# Sequence variants of a minibinder against a bacterial single-stranded DNA-binding protein

The target was a bacterial single-stranded DNA-binding protein, which protects exposed DNA during replication and repair. The site lay mainly on β-strands, with an adjoining loop and helix, and combined basic side chains, serines and exposed hydrophobic residues.

Target sequence: MPEQNYVLIAGRLTRDPELRFTQKGLPVCSFDVAVNRRYKDQATGEWKDDTTYVPVTVWGPMGEKCKERVKKGSPVHVEGRLSSSDYVDKTGQKRKVIRLVAKRVQFLAVATPGETSGAPETAETEAATDKASDSSGIEEVPF

Starting sequence of the 65-residue binder: GEPVFPIKAKNEDDFQEQAYDNYYEYLAKERGEDPKSDAFSNRVADEAFMYSSRQYEAAKAAANQ

In silico complex, binder last:
Amino acid sequence: MPEQNYVLIAGRLTRDPELRFTQKGLPVCSFDVAVNRRYKDQATGEWKDDTTYVPVTVWGPMGEKCKERVKKGSPVHVEGRLSSSDYVDKTGQKRKVIRLVAKRVQFLAVATPGETSGAPETAETEAATDKASDSSGIEEVPF
Amino acid sequence: GEPVFPIKAKNEDDFQEQAYDNYYEYLAKERGEDPKSDAFSNRVADEAFMYSSRQYEAAKAAANQ
């Protein structure tokens, strides 16, 4: 049987991301993504919005990047796998939650005007280009 | 066989987090890679998550048996 569990969403964060660390120091970032769509109400002819809220979990160094690069309202594209888990709420009841566990996150709002070419992954950092050029100091270390 | 690590956890999320953490460290050591590397983290994220989920389900099944 094929194992198919792959989700792609794009939307905006509903609040600032939360970053925490595991016992061994591995970062874990959590946030919610509001995924919107517009549709035409057949009865009224009016355009309406339908929003789905998706909890997202991002493990590892990518999670730290999310905490550094996104805030409430930031647009993102997330690819990953759906996961369900149970927790016990404050009243002692078991509840089921569905989360998107990210394999890849892209930051859609970090491109500056006029810098779209030559930086396909500008969502990572702009400093990498400058510092990479400035690494000429390495070639200035004679033995 | 994948490795199994003893875990005491208060709930499913705590169990899976410990399992993920253990397996991530294991993979970094087994493959001789830097656990802080973005490339390593991205490559193993899905694998480590699926491991943590399998370990929880196995532990839950054993407790019910």

All structures and outcomes were computational predictions, untested by experiment. Mutations were made only in the binder, and each design was compared with the parent sequence, meaning the best one up to that point.

## 1. S41F and F49I

In the binder's second helix, S41F replaced a serine resting on target Pro61, and F49I a phenylalanine lying against target Ser83 and Val101. The design was predicted to bind worse. Its placement was too uncertain to assign contacts, although the bulky ring at position 41 may have been hard to accommodate.

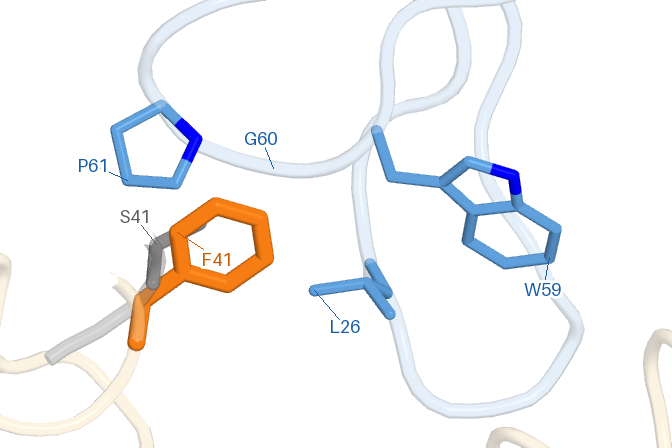
S41F is shown with the old side chain in gray, the new one in orange, and target Leu26, Trp59, Gly60 and Pro61 in blue. Only one of the repeated predictions is pictured each time, with dashes for its possible hydrogen bonds; the text counts only contacts that most of the models share.

## 2. E17A and S53E

E17A removed a first-helix glutamate that paired with target Arg20 and lay against Thr22 and Trp59, while S53E changed a second-helix serine with no consistent partner. The modelled interaction became much weaker, with no reliable pose. Alanine can neither form the salt bridge nor cover the same surface, making E17A the likelier cause.

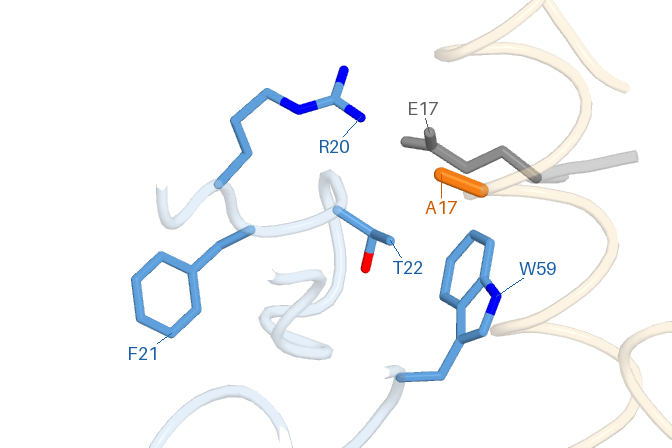
E17A is shown beside target Arg20, Thr22 and Trp59.

## 3. K36L and D46E

K36L altered a loop lysine that grazed target Pro61. D46E lengthened a second-helix aspartate that formed a salt bridge with target Arg81 and contacted Lys103. The design greatly underperformed in silico and could not be placed with confidence. Glutamate kept the charge, so its extra length or the loss of the loop lysine may have been responsible.

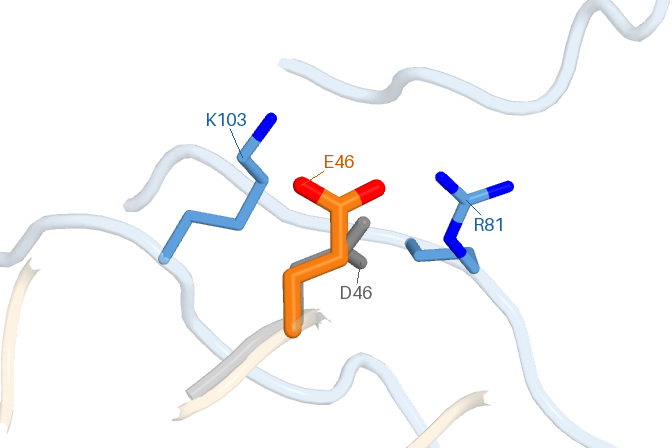
D46E is overlaid on the parent pose near target Arg81 and Lys103.

## 4. E17A, D21E and S41E

E17A removed the partner of target Arg20, and S41E placed an acid beside target Pro61. D21E extended a first-helix aspartate that hydrogen-bonded to target Thr22 and the backbone of Lys24. Predicted binding was far worse, and the pose was unresolved. A second large decline with E17A suggested that binder Glu17 mattered, although neither design isolated it.

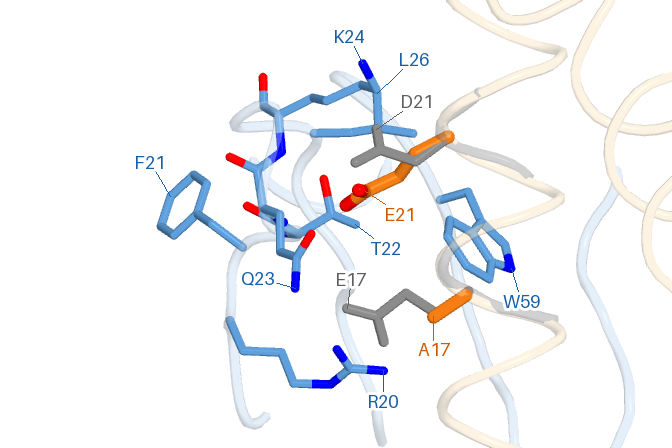
D21E and E17A are overlaid on the parent pose near target Arg20, Thr22, Lys24 and Trp59.

## 5. Y24Q and F49Y

Y24Q replaced a first-helix ring that rested on target Leu26, and F49Y added a hydroxyl to the ring against target Ser83 and Val101. The modelled interaction weakened sharply. No dependable complex emerged, but reduced hydrophobic cover of the leucine and the cost of burying a hydroxyl were both plausible causes.

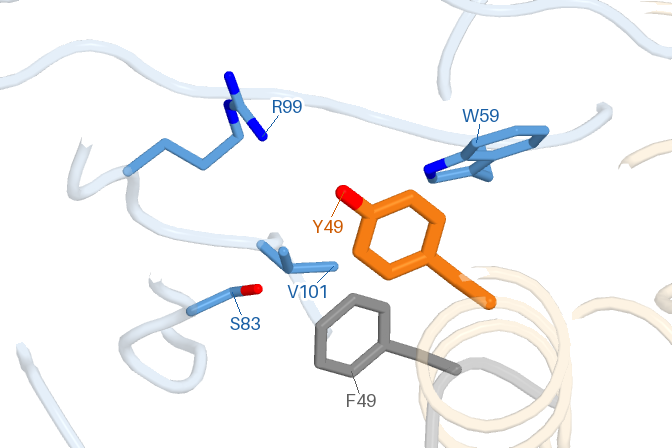
F49Y is shown with target Trp59, Ser83, Arg99 and Val101.

## 6. Y20S, D21S and D38L

Y20S removed a first-helix ring from target Leu26 and Trp59, and D21S shortened the hydrogen-bonding partner of target Thr22 and Lys24. In the second helix, D38L eliminated the acid paired with target Lys65. The design was predicted to bind far worse. Its pose was uncertain, and the simultaneous loss of aromatic surface and two charges probably contributed.

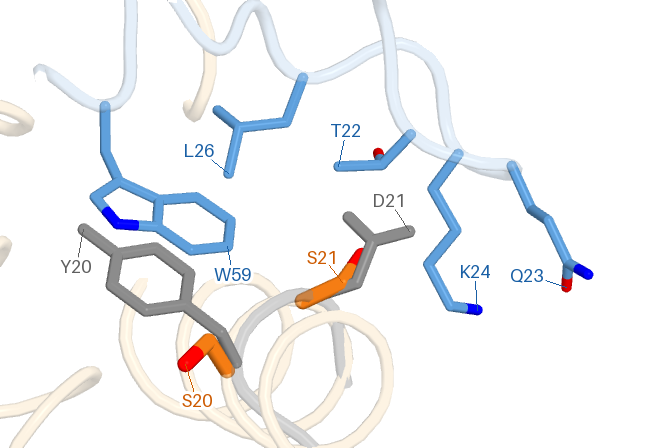
D21S and Y20S are overlaid on the parent pose near target Thr22, Lys24, Leu26 and Trp59.

## 7. D13E, D21E and S41E

D13E lengthened a first-helix aspartate that hydrogen-bonded to target Ser85 and paired with Arg99. It was combined with D21E, beside target Thr22 and Lys24, and S41E, beside target Pro61. The design underperformed in silico and gave no trustworthy pose. Added negative charge was apparently insufficient at this basic site, perhaps because side-chain reach also mattered.

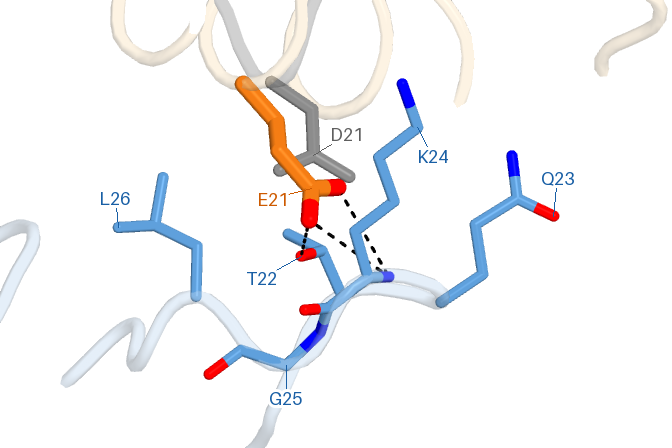
D21E is shown beside target residues Thr22 to Leu26.

## 8. D21I and D38E

D21I substituted a branched hydrocarbon for the aspartate bonded to target Thr22 and Lys24, while D38E lengthened the partner of target Lys65. The modelled interaction was much weaker, and contacts could not be assigned. D21I was the more probable cause, since an isoleucine side chain cannot accept hydrogen bonds, whereas D38E preserved the charge.

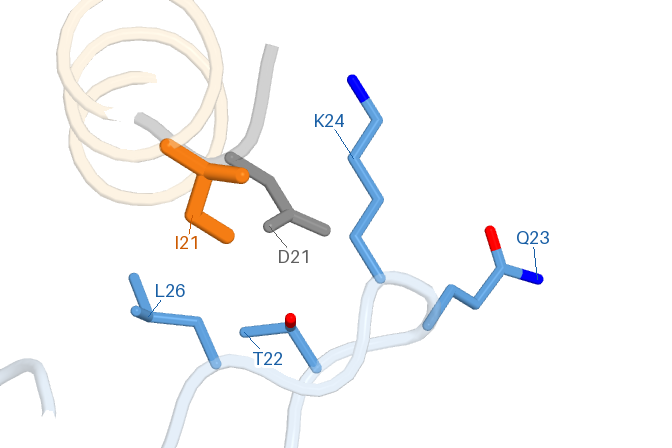
D21I is shown with target Thr22, Gln23, Lys24 and Leu26.

## 9. N22Y, D46N and F49L

N22Y enlarged a first-helix residue that brushed target Lys24. D46N neutralized the partner of target Arg81, and F49L removed the ring against target Ser83 and Val101. Predicted binding fell steeply, leaving no well-defined pose. Asparagine's inability to form the salt bridge offered one explanation, but the three effects could not be separated.

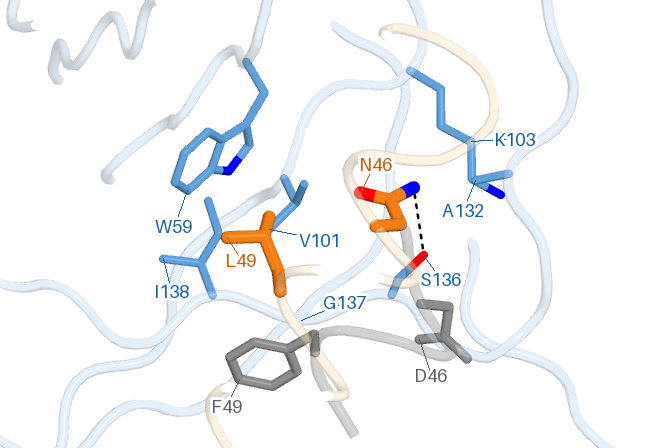
F49L and D46N are shown with target residues including Trp59, Val101 and Lys103.

## 10. E12K and E17Y

E12K reversed the charge of a first-helix glutamate that touched target Ser85 and bonded to the backbone of Asp86, close to that residue's own negative charge. E17Y replaced the partner of target Arg20. The design was predicted to bind worse, and its position remained ambiguous. Any relief of repulsion was presumably outweighed by losing the glutamates' polar contacts.

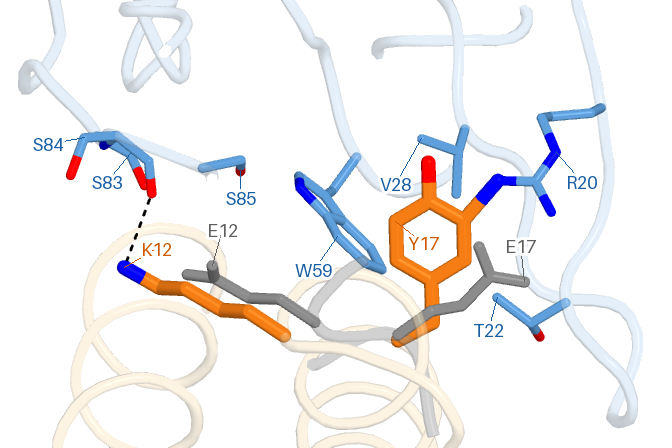
E17Y and E12K are shown with target Arg20, Thr22, Trp59 and Ser85.

## 11. Q16K and N42E

Q16K changed a first-helix glutamine without a stable contact, and N42E a second-helix asparagine that skimmed target Met62. The design outperformed the starting sequence in silico and became the parent sequence. Binder Lys16 lightly touched target Ser83 and Ser84, as binder Glu42 did target Met62 and Lys103. These marginal contacts did not explain the gain, although longer-range electrostatics may have helped.

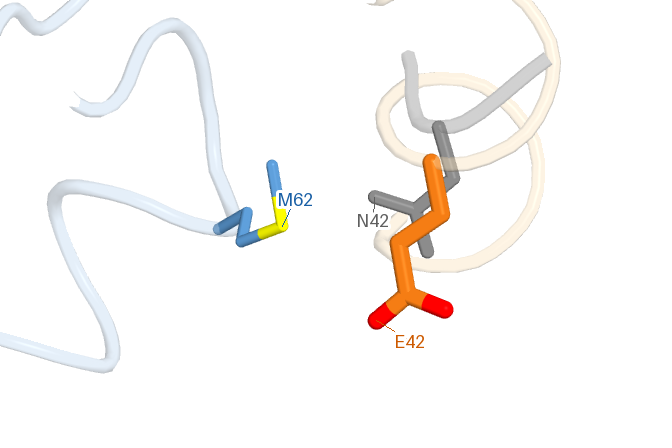
N42E is shown beside target Met62.

## 12. D21E and M50E

D21E again extended the aspartate at target Thr22 and Lys24, and M50E replaced a second-helix methionine lying against target Arg81. The modelled interaction became far weaker. Yet binder Glu21 kept the hydrogen bonds and reached target Leu26, Glu50 paired with target Arg81, and further contacts appeared with target Lys24 and Lys103. The contacts therefore did not account for the decline, which might have reflected strain or the cost of removing water from a carboxylate.

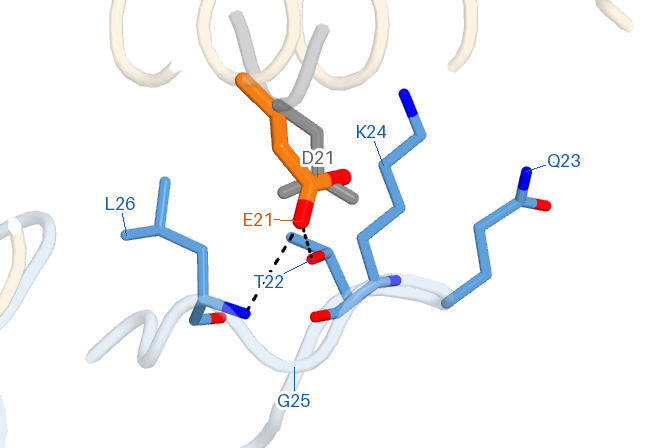
D21E is shown with target Thr22, Lys24, Gly25 and Leu26.

## 13. D21E, D46N and M50R

D21E, at target Thr22 and Lys24, was joined by D46N and M50R, which replaced the acid and the methionine contacting target Arg81. The design underperformed by a wide margin in silico. Binder Glu21 gained hydrogen bonds to the target backbone at Gly25 and Leu26, but binder Asn46 lacked the salt bridge, and Arg50 brought a positive charge near target Arg81. Exchanging attraction for repulsion probably hurt, and D21E may have contributed.

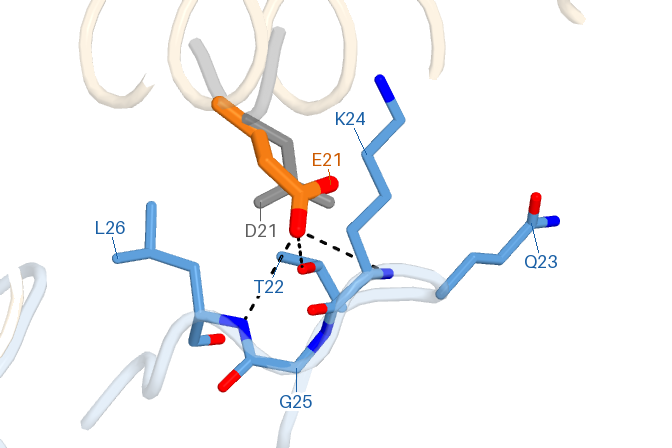
D21E is shown against the target segment from Thr22 to Leu26.

## 14. N22D, D38E and F49Q

N22D added a charge where asparagine had grazed target Lys24, and D38E lengthened the acid paired with target Lys65. F49Q replaced the ring against target Arg81, Ser83 and Val101. The design was predicted to bind better, and all three mutations entered the parent sequence.

Binder Asp22 formed a salt bridge with target Lys24, while Glu38 kept its ion pair and lay against target Pro61 and Lys65. Binder Gln49 hydrogen-bonded to the backbone of target Arg81 and still contacted Val101. Elsewhere, binder Ser41 bonded to the backbone of target Met62, and Glu42 reached target Arg104. Any of these gains could have contributed.

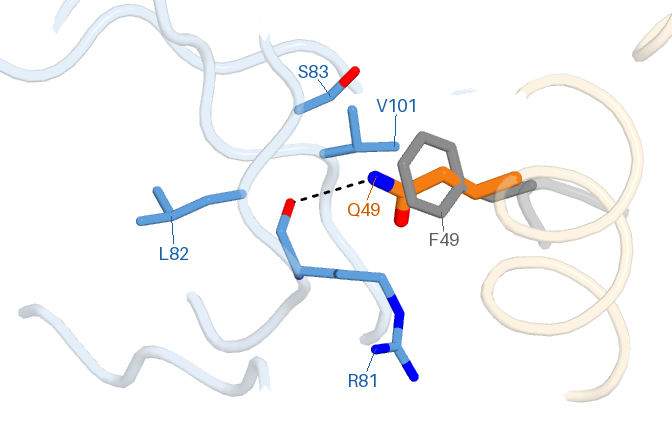
F49Q is shown with target Arg81, Leu82, Ser83 and Val101.

## 15. E12A, D22W and S41I

E12A truncated the glutamate at target Ser85 and Asp86, and D22W removed an acid paired with target Lys24. S41I replaced the serine that touched target Pro61 and bonded to the backbone of Met62. The modelled interaction weakened greatly, and no credible pose was obtained. Lost polar contacts and added bulk were both reasonable explanations.

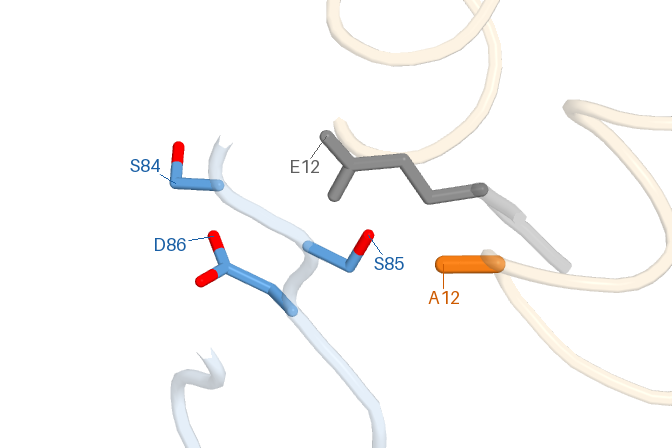
E12A is shown beside target Ser84, Ser85 and Asp86.

## 16. Q49F and S53E

Q49F restored phenylalanine in place of the glutamine bonded to the backbone of target Arg81, and S53E changed a serine that still lacked a regular partner. The modelled interaction grew stronger, and this design became the parent sequence. Binder Phe49 lay against target Arg81, Ser83 and Val101, while Glu53 hydrogen-bonded to target Ser83. Either the broader packing or the new bond may have helped. The result also suggested that E17A had driven the decline in design 2.

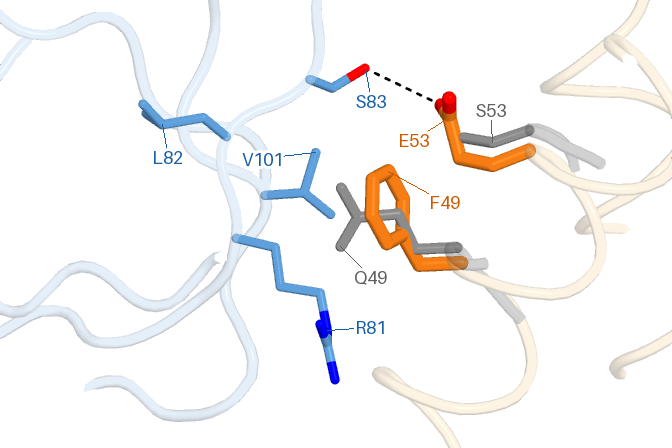
Q49F and S53E are shown with target Arg81, Leu82, Ser83 and Val101.

## 17. D13N and F49Y

D13N neutralized the aspartate contacting target Ser85 and Arg99, and F49Y added a hydroxyl to the ring on target Arg81, Ser83 and Val101. The design was predicted to bind much worse. Binder Asn13 kept the hydrogen bond but lost the salt bridge to target Arg99. Binder Tyr49 retained the packing and bonded to the backbone of target Leu82. The lost charge was a likely cause, although F49Y had also accompanied a large decline in design 5.

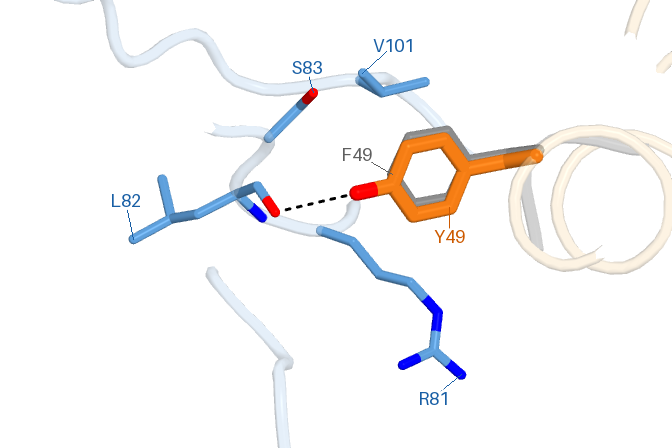
F49Y is shown beside target Arg81, Leu82, Ser83 and Val101.

## 18. D13S, D22Q and K36Y

D13S and D22Q removed the acids paired with target Arg99 and Lys24, respectively, and K36Y changed the loop lysine near target Pro61. The design underperformed the parent sequence in silico. Binder Ser13 only brushed target Ser85, Gln22 rested on target Lys24, and Tyr36 scarcely reached target Pro61. The missing salt bridges were the simplest explanation.

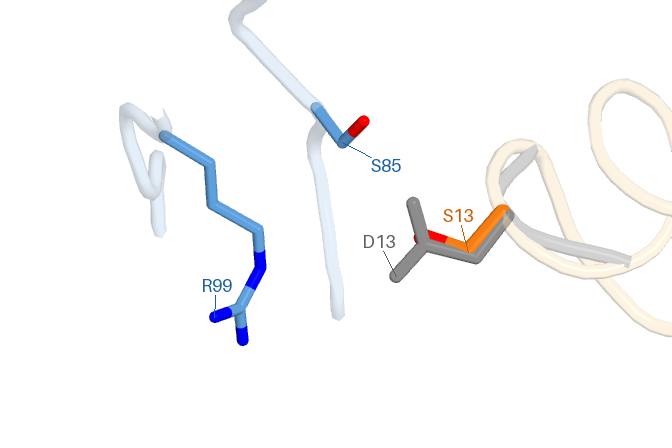
D13S is shown with target Ser85 and Arg99.

## Final sequence and preferences of the site

Design 16 was the best overall and was predicted to bind far better than the starting sequence. It carried Q16K, N22D, D38E, N42E and S53E.

Final sequence: GEPVFPIKAKNEDDFKEQAYDDYYEYLAKERGEDPKSEAFSERVADEAFMYSERQYEAAKAAANQ

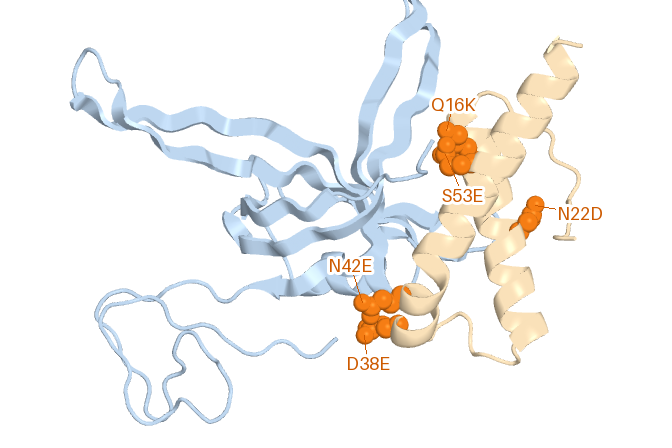
The final complex is shown with the target in pale blue, the binder in pale orange, and side chains differing from the start as orange spheres.

The predictions favored acids placed opposite the target's basic residues, although mutations were always combined and individual roles remained inferences. On the binder's first helix, Asp13 paired with target Arg99, Glu17 with target Arg20, and Asp22 and Glu25 with target Lys24. On the second, Glu38 paired with target Lys65, Glu42 with target Arg104, and Asp46 with target Arg81.

The favored nonpolar contacts placed binder Tyr20 on target Leu26 and Trp59, Tyr24 on target Leu26, and Met50 on target Arg81. Binder Phe49 covered target Arg81, Ser83 and Val101, though glutamine was also tolerated there. Hydrogen bonds completed the interface: binder Asp21 engaged target Thr22 and the Lys24 backbone, Glu53 engaged target Ser83, and binder Glu12, Lys16 and Ser41 reached the target backbone at Asp86, Ser84 and Met62, respectively.

The predictions disfavored designs that removed the acids at binder positions 13, 17, 22 or 46, replaced Tyr20 or Tyr24, enlarged Ser41, charged position 50, or put tyrosine, leucine or isoleucine at position 49. Length appeared to matter as well as charge: glutamate was accepted in place of aspartate at position 38, but at 13, 21 and 46 it occurred only in designs predicted to bind worse, even when it added contacts.